# Design review: a nanobody against a Bifidobacterium RCK C-terminal domain-containing protein

The starting design is a nanobody that sets all three CDR loops against a surface of strands, helices and loops on an RCK C-terminal domain-containing protein from Bifidobacterium.

Target sequence: MAAKPSGNKSVLVIGLGRFGGSVAATLDQMGQDVLAVDKNPELVARWSAHLPTIQADMTDVLAIEQIDASQFDTAVVAIGDSIEASVIITGNLLDAGVSDLWAKSVSQEHARILQRIGARHIINAETDAGKRVGHLVAGNYLDYIEIDGPYTVVKVHTPLYAVGRSIEDVQVHDKYGVTVVGLKAPGKEFQYGSKELVMHRNDELILMGKQDQIDHFIQG

Starting design: DVQLVESGGGLVQPGGSLRLSCAASGFRFSSYDMGWFRQAPGKEREFIGAINWKKGKTYYADSEQGRFTISRDNSKNTLYLQMNSLRPEDTAVYYCAKIWLVALFLAGVGVKIYWGQGTLVTVSS

Folding the sequences together gives this model.
């Protein structure tokens, strides 16, 4: 019998709205040990059939103690409807010794407060999704991932001027500063980028580089 | 995956004693509360007792009134149930369980419990 990897985590999830519920269900499906908490008895009743779930108001330090929060490797504070509750709960968990803490934020102000009190992982799910959709709607991109400052990874169709030409022929890197990570032709297996690779009409290119340079490459 | 393997069951005379063991694997045993349950034929599974992960404090169902003792050995990933003064009513399949004590005892809890396969204890008059 193979030993269970020590990387499995015990995770406390506070808040069972859409975000917190998805986090808890995903962790459970992956085999992590999840205890879910919400103060709303209707949510607790709903989730109790799927996960270990308790009713508690985690702004109350007595609830933190009753749960024995130090028992958990990780906590996820998924409270979005009250910045005050989010901050209080995060602080209570940090005071109880939970060092691996993830917190949902709903604004830059909320995120700054969470960071200041010691939350190391702050998730602004709505802003991040909105930014991504904005790039897809406004741009020529099939997909978009922000990496570091101006650097992105995008998926686009082959620009018309590049159709039938190799990466080397177009000088994608040397002329534009863009790297072709790979290419997916319709109905074909994904191919890693190489200088001999020919880009065809309707191929999906995966590009990495600065966004303005990628846009320049797309335009020609 | 979580695996709990109970052993030590068997036939014992009324008034006798028996020590059950539960070998645990697939999780960090020392970080979890553990419990014992039993199920008599035709009855629902019932809580016997539990032991806290950190302080080792034990909790027992009212019906067991000092006859049973739960202990754990974290170095061996093993949970124990010492049963004394056994009665015919103690005849049941005994299950080891990985639990959250707080989830077991607080209101509104739908408890997801990881069970062992069980070991049969028969107390014959």
């Amino acid at each position: 019998m193979a030993a269970k990897p020590s990387g499995n985590k015990s995770v406390l999830v506070i808040g069972l709205g859409r975000f917190g519920g998805s986090v808890a269900a995903t962790l459970d499906q992956m085999g992590q040990d999840v205890l879910a908490v919400d103060k709303n008895p209707e949510l607790v009743a709903r989730w109790s059939a799927h996960l270990p779930t308790i009713q508690a108001d985690m702004t109350d330090v007595l609830a933190i103690e009753q749960i024995d929060a130090s028992q958990f490797d990780t906590a996820v504070v998924a409270i979005g409807d009250s910045i005050e509750a989010s901050v209080i709960i995060t602080g209570n968990l940090l005071d109880a010794g939970v060092s691996d803490l993830w917190a949902k934020s709903v604004s830059q102000e909320h995120a700054r407060i969470l960071q200041r009190i010691g939350a190391r992982h702050i998730i602004n799910a709505e802003t991040d999704a909105g930014k991504r959709v904005g790039h897809l709607v406004a741009g020529n991109y099939l997909d978009y991932i922000e990496i570091d400052g101006p650097y992105t990874v995008v998926k686009v169709h082959t620009p018309l001027y590049a159709v039938g030409r190799s990466i080397e022929d177009v000088q994608v890197h040397d002329k534009y500063g863009v790297t072709v990570v790979g290419l997916k032709a319709p109905g074909k297996e994904f191919q890693y980028g190489s200088k001999e690779l020919v880009m065809h009409r309707n191929d999906e290119l995966i590009l990495m580089g600065k966004q303005d340079q990628i846009d320049h490459f797309i335009q020609g | 995956d979580v695996q709990l393997v109970e052993s030590g069951g068997g036939l014992v005379q009324p008034g006798g004693s028996l020590r059950l063991s539960c070998a645990a694997s697939g999780f960090r045993f020392s970080s979890y509360d553990m419990g014992w349950f039993r199920q008599a034929p035709g009855k629902e599974r019932e809580f016997i007792g539990a032991i806290n992960w950190k302080k080792g404090k034990t909790y027992y169902a009212d019906s067991e009134q000092g006859r049973f003792t739960i202990s754990r050995d974290n170095s061996k990933n093993t949970l124990y149930l010492q049963m004394n003064s056994l009665r015919p009513e103690d005849t049941a399949v005994y299950y080891c369980a990985k639990i959250w004590l707080v989830a077991l005892f607080l209101a509104g809890v739908g408890v997801k419990i990881y069970w062992g396969q069980g070991t049969l204890v028969t107390v014959s008059s």

Numbering runs sequentially along each chain and follows no antibody scheme. All structures and binding outcomes here are computed, with none measured at the bench.

In CDR1, Arg28 forms a salt bridge with target Asp73 and a hydrogen bond to the backbone of target Asn8. The Ser31 backbone hydrogen-bonds to target Gln71, and Tyr32 to target Asp33. In CDR2, Trp53 lies against target Asp68, Ser70 and Gln71.

CDR3 rests Trp100, Val102 and Leu106 on a largely hydrophobic patch around target Leu35 and Ile54, and its Gly108 backbone hydrogen-bonds to target Ser48. Binder Lys98 and Lys112 pair with target Asp33 and Asp28, respectively. Each candidate is built on, and compared with, the best design so far, called the incumbent.

## Val102Phe

With Val102Phe, the predicted association with the target deteriorates sharply. In the incumbent, this CDR3 valine sits against target Ile54 and Ile67, whereas the candidate has no reliable bound pose. Phenylalanine is also hydrophobic, so the likely problem is a ring too large for the space.

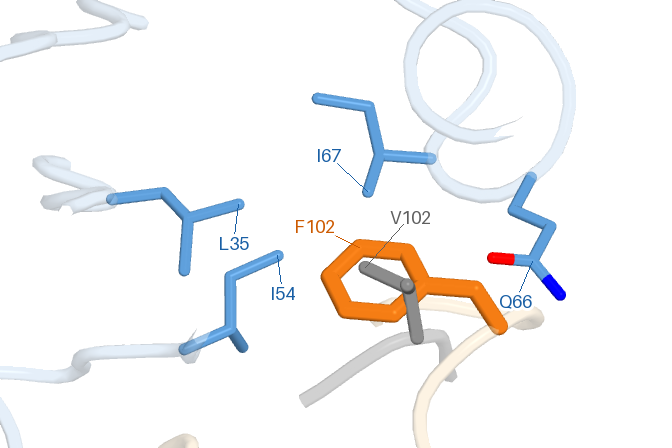
Val102Phe, with the old side chain in gray, the new one in orange, and target Leu35, Ile54, Gln66 and Ile67 in blue. In every panel, a dashed line is a polar contact in that particular model; the text goes by what most predictions agree on, which may be fewer bonds.

## Trp53Ser + Gly110Ile

The next candidate carries Trp53Ser + Gly110Ile, and the computed outcome is a steep decline. Trp53 hydrogen-bonds to target Asp68 and covers Ser70 and Gln71, while Gly110 in CDR3 grazes target Ser48 and Leu51 to Thr53. The altered binder cannot be placed with confidence. Lost aromatic contact or added bulk could be responsible, and this pair does not separate them.

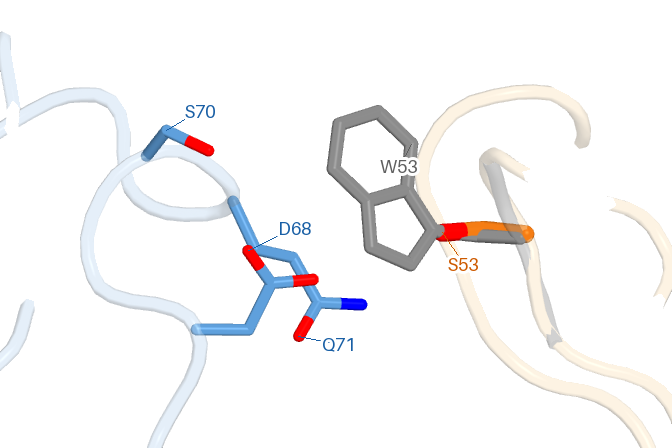
Trp53Ser, laid onto the incumbent's pose, beside target Asp68, Ser70 and Gln71.

## Gly110His

Put simply, Gly110His is predicted to make the binder stick far less tightly. Glycine lies close to target Ser48, Leu51, Pro52 and Thr53, and with histidine no convincing pose emerges. The loop probably passes too near the target to house an imidazole ring.

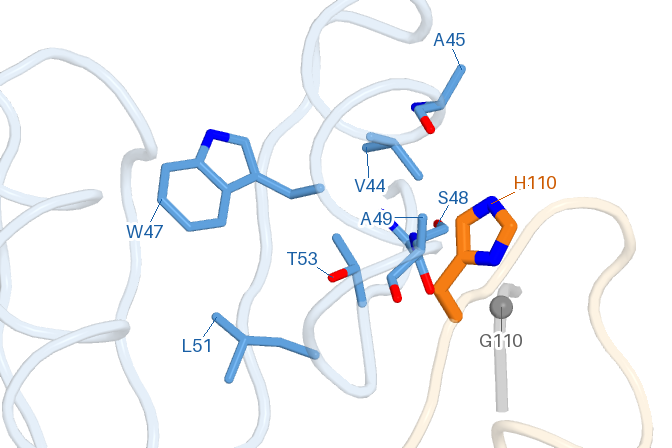
Gly110His, laid onto the incumbent's pose, near target Trp47, Ser48, Ala49, Leu51 and Thr53.

## Ser31Thr + Trp100Tyr

Under Ser31Thr + Trp100Tyr, modelled affinity falls a long way. Ser31 reaches target Gln71 through its backbone, and Trp100 spreads over target Asp33, Leu35, Pro52 and Phe72. The candidate's placement is too uncertain to read new contacts. A smaller, more polar ring may cover that patch poorly, though threonine's extra methyl could also contribute.

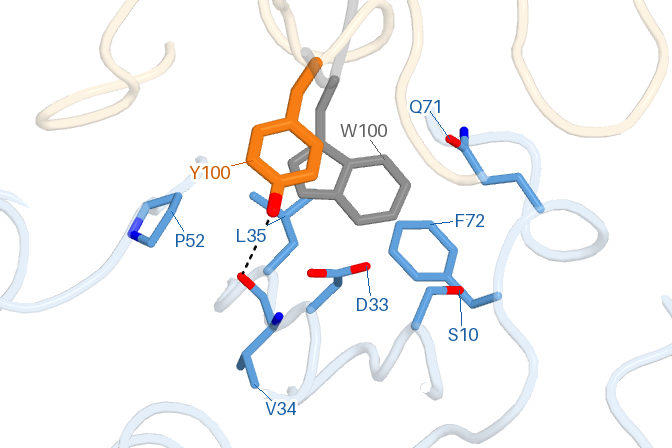
Trp100Tyr among target Asp33, Val34, Leu35, Pro52 and Phe72.

## Phe105Ile + Ala107Asn

Taken together, Phe105Ile + Ala107Asn appears to favor binding in the prediction. Neither CDR3 position previously holds a lasting contact, and Ile105 still has none. Asn107 now brushes target Thr53, Ile54 and Gln55, while binder Leu106 loses its packing against Ile54. A polar amide may suit this stretch of strand, but such light contacts hardly explain the gain, and neither substitution can claim it alone. This candidate becomes the incumbent.

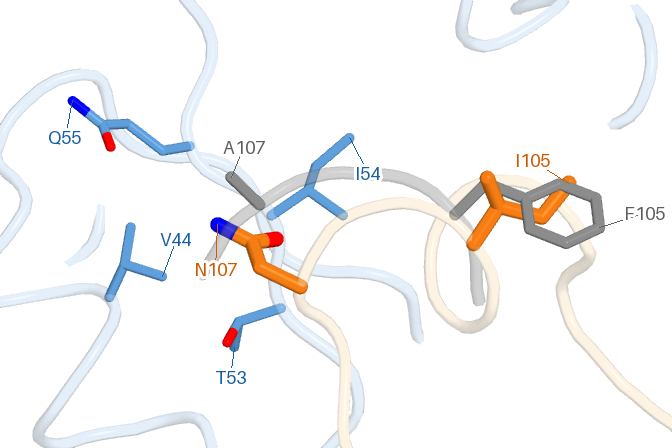
Phe105Ile + Ala107Asn with target Val44, Thr53, Ile54 and Gln55.

## Trp53Ser

The computed binding call for Trp53Ser is essentially no change. Serine gives up the hydrogen bond to target Asp68 and most packing against Asp68 and Gln71, and binder Ser31 loses its bond to Gln71. Other binder residues seem to compensate: Asn52 hydrogen-bonds to target Asp68, Lys55 forms a salt bridge with it, and Arg28 bonds to the target Asn8 backbone.

This casts suspicion on Gly110Ile in the earlier pair, although the background differs. The incumbent keeps Trp53.

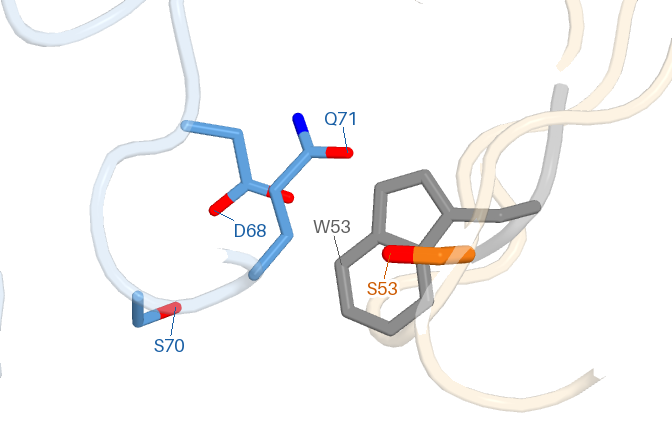
Trp53Ser beside target Asp68, Ser70 and Gln71.

## Gly108Tyr

With Gly108Tyr, the modelled association weakens severely. In the incumbent, Gly108 only skims target Thr53, yet the tyrosine candidate finds no dependable pose. CDR3 may need either glycine's small size or its backbone freedom here.

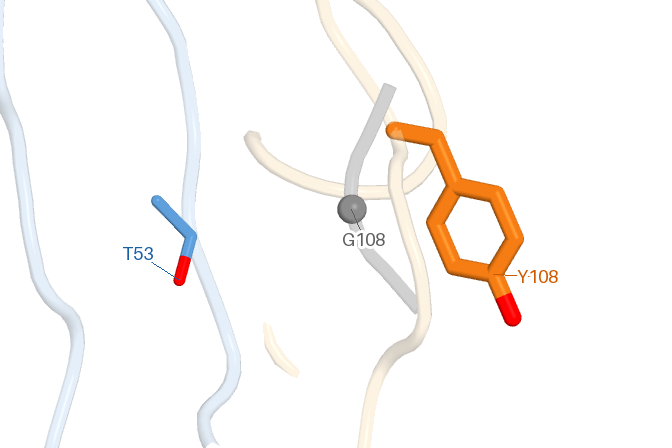
Gly108Tyr next to target Thr53.

## Arg28Thr + Trp53Ser

The binder receives Arg28Thr + Trp53Ser, and the predicted outcome is a decline. The salt bridge to target Asp73 disappears, leaving Thr28 in faint contact with target Pro5. Ser53 scarcely reaches target Gln71, and binder Ser31 again loses its hydrogen bond. Since Trp53Ser alone is neutral, the missing charge pair is the likelier cause.

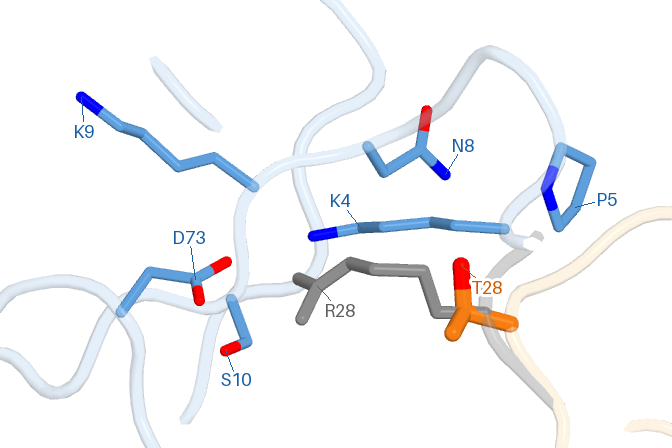
Arg28Thr near target Lys4, Pro5, Asn8 and Asp73.

## Arg28Thr

Arg28Thr by itself is expected to make the binder hold less tightly. Arginine pairs with target Asp73, while the threonine candidate has no trustworthy pose. A short, neutral side chain cannot replace that salt bridge, which plausibly accounts for both Thr28 results.

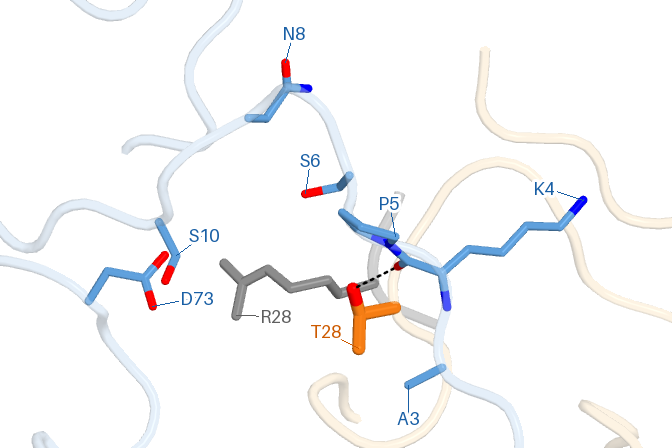
Arg28Thr with target Pro5, Ser6, Asn8, Ser10 and Asp73.

## Trp53Tyr

Under Trp53Tyr, predicted affinity holds about steady. Tyrosine retains a hydrogen bond to target Asp68 and packing against Gln71, much as tryptophan does. With serine also tolerated, the position looks permissive, at least among hydrogen-bond donors. The incumbent is unchanged.

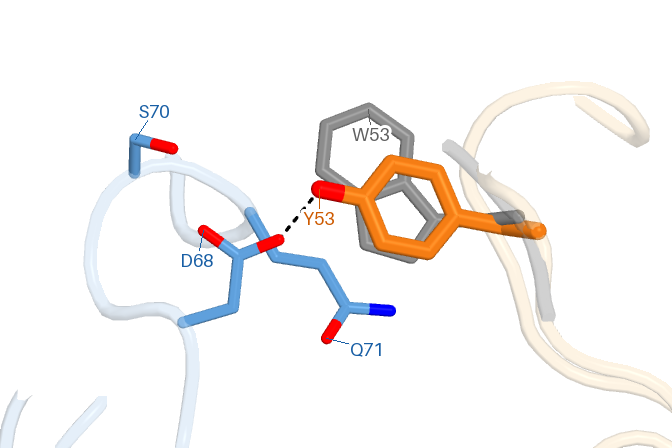
Trp53Tyr against target Asp68, Ser70 and Gln71.

## Gly108Ile + Val111Pro

As a pair, Gly108Ile + Val111Pro appears to disfavor modelled binding. Gly108 lightly meets target Thr53 and Val111 has no persistent partner, while the candidate's pose is unresolved. The result agrees with a preference for glycine at 108, but proline at 111 could also distort the loop.

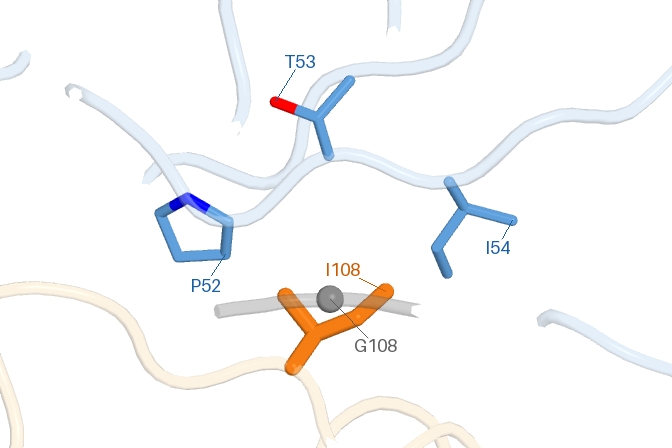
Gly108Ile beside target Pro52, Thr53 and Ile54.

## Gly110Pro

The predicted binding call for Gly110Pro is a gain. Glycine grazes target Leu51 and Pro52, and proline grazes only Pro52, so the benefit seems to lie elsewhere in CDR3. Trp100 adds packing against target Val34, Leu106 returns to target Ile54, and Asn107 hydrogen-bonds to the target Thr53 backbone.

Proline's compact ring may fix the loop in a useful shape without projecting as histidine or isoleucine would. The substitution is carried forward.

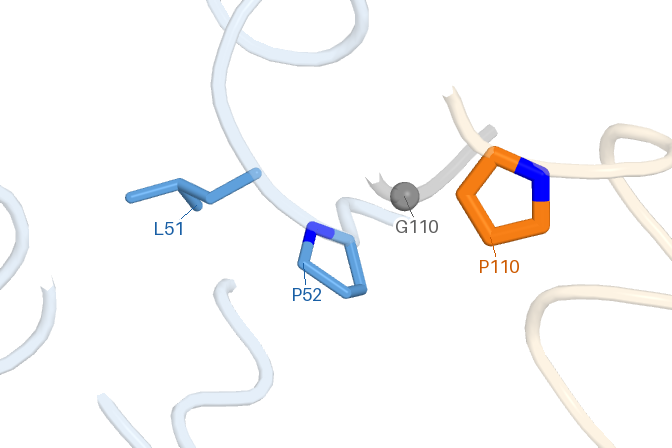
Gly110Pro next to target Leu51 and Pro52.

## Trp100Phe

With Trp100Phe, the computed association deteriorates. Phenylalanine still contacts target Asp33, Val34, Leu35, Pro52 and Phe72, but no longer reaches Ser10 or Gln71. Lacking the indole NH, it also loses the hydrogen bond to the target Val34 backbone. The site seems to reward both tryptophan's breadth and its well-placed donor.

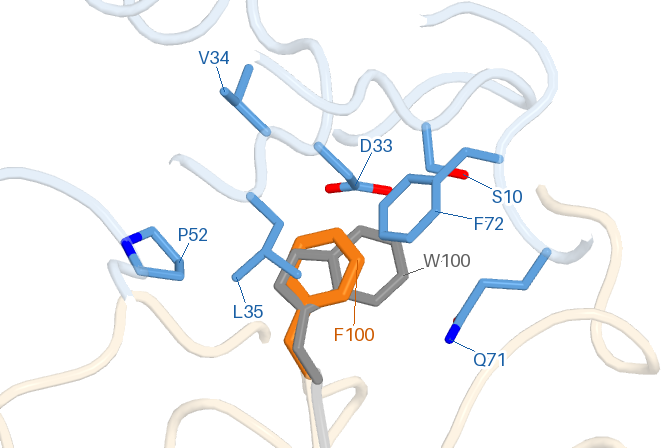
Trp100Phe among target Ser10, Asp33, Val34, Leu35, Pro52, Gln71 and Phe72.

## Val102Leu

The substitution is Val102Leu, and the expected outcome for binding is a decline. Valine here touches target Ile54 and Gln66, and leucine keeps both while adding Ile67, so the contacts alone do not explain the loss. Alongside the phenylalanine result, it suggests that larger side chains fit this spot less comfortably.

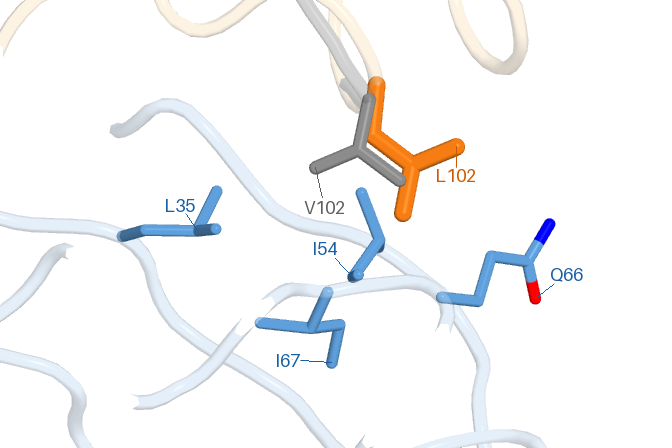
Val102Leu with target Leu35, Ile54, Gln66 and Ile67.

## Lys55Gly

Lys55Gly is predicted to make the binder stick more tightly. Neither residue keeps a stable target contact at this CDR2 position. Elsewhere, the binder's own Asp33 gains a hydrogen bond to target Gln71, and binder Val111 settles against target Leu51. The effect is presumably indirect, perhaps through a more relaxed CDR2 turn. This candidate becomes the incumbent.

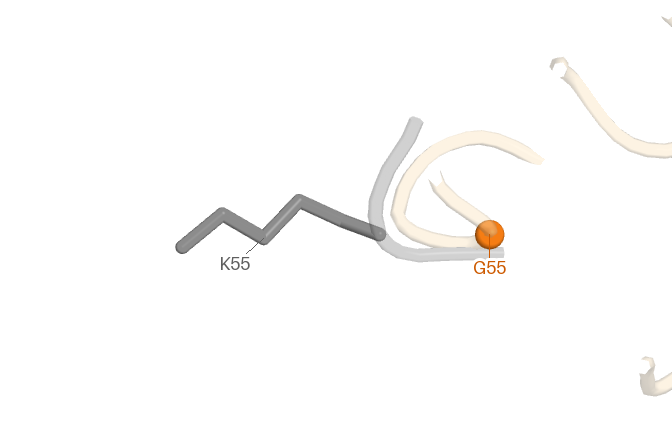
Lys55Gly, with no target residue close enough to be drawn.

## Asn107Arg + Val111Ile

Under Asn107Arg + Val111Ile, computed affinity stays about level. Arg107 trades the bond to the target Thr53 backbone for one to target Ser48, plus packing against Ile54. Ile111 covers target Ala49, His50 and Leu51 just as valine does, while binder Lys112 loses its packing against target Asp28. These shifts may offset one another, and the incumbent stays.

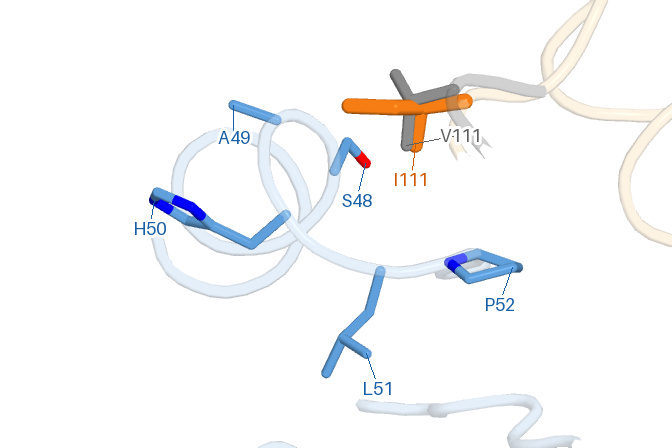
Val111Ile beside target Ser48, Ala49, His50, Leu51 and Pro52.

## The best design and what the target wants

The best design carries Lys55Gly + Phe105Ile + Ala107Asn + Gly110Pro. Its predicted binding is far better than the starting design's, and its interface is modelled with confidence.

Final sequence: DVQLVESGGGLVQPGGSLRLSCAASGFRFSSYDMGWFRQAPGKEREFIGAINWKGGKTYYADSEQGRFTISRDNSKNTLYLQMNSLRPEDTAVYYCAKIWLVALILNGVPVKIYWGQGTLVTVSS

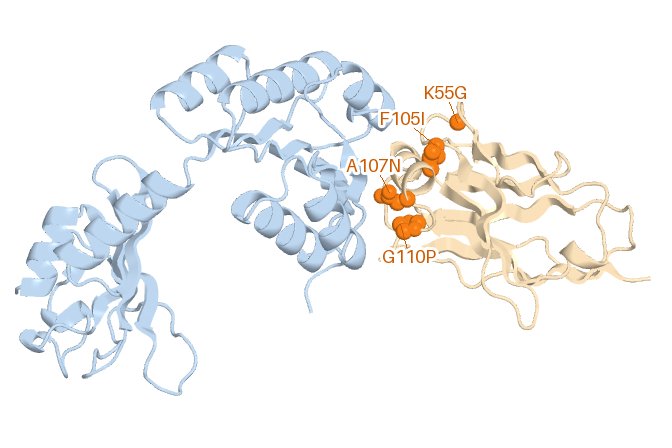
The final complex, with the target in pale blue, the binder in pale orange, and side chains that differ from the start as orange spheres.

The predictions favor an interface centered on CDR3, with tryptophan at 100 spanning target Leu35, Pro52 and Phe72 and bonding to the Val34 backbone. A compact valine at 102 joins Leu106 against target Ile54. Around that core, they favor arginine at 28 facing target Asp73. Binder Tyr32 and Lys98 engage target Asp33, and Lys112 engages target Asp28, though these positions are untested.

Loop shape appears to matter too: the predictions prefer glycine at 55 and 108 and proline at 110, despite little or no direct contact. Ile105 and Asn107 are supported only as a pair. There is latitude at 53, where tryptophan, tyrosine and serine fare alike, and Arg107 with Ile111 is tolerated. The predictions argue against smaller rings at 100, larger side chains at 102, protruding bulk at 108 or 110, and giving up the salt bridge at 28.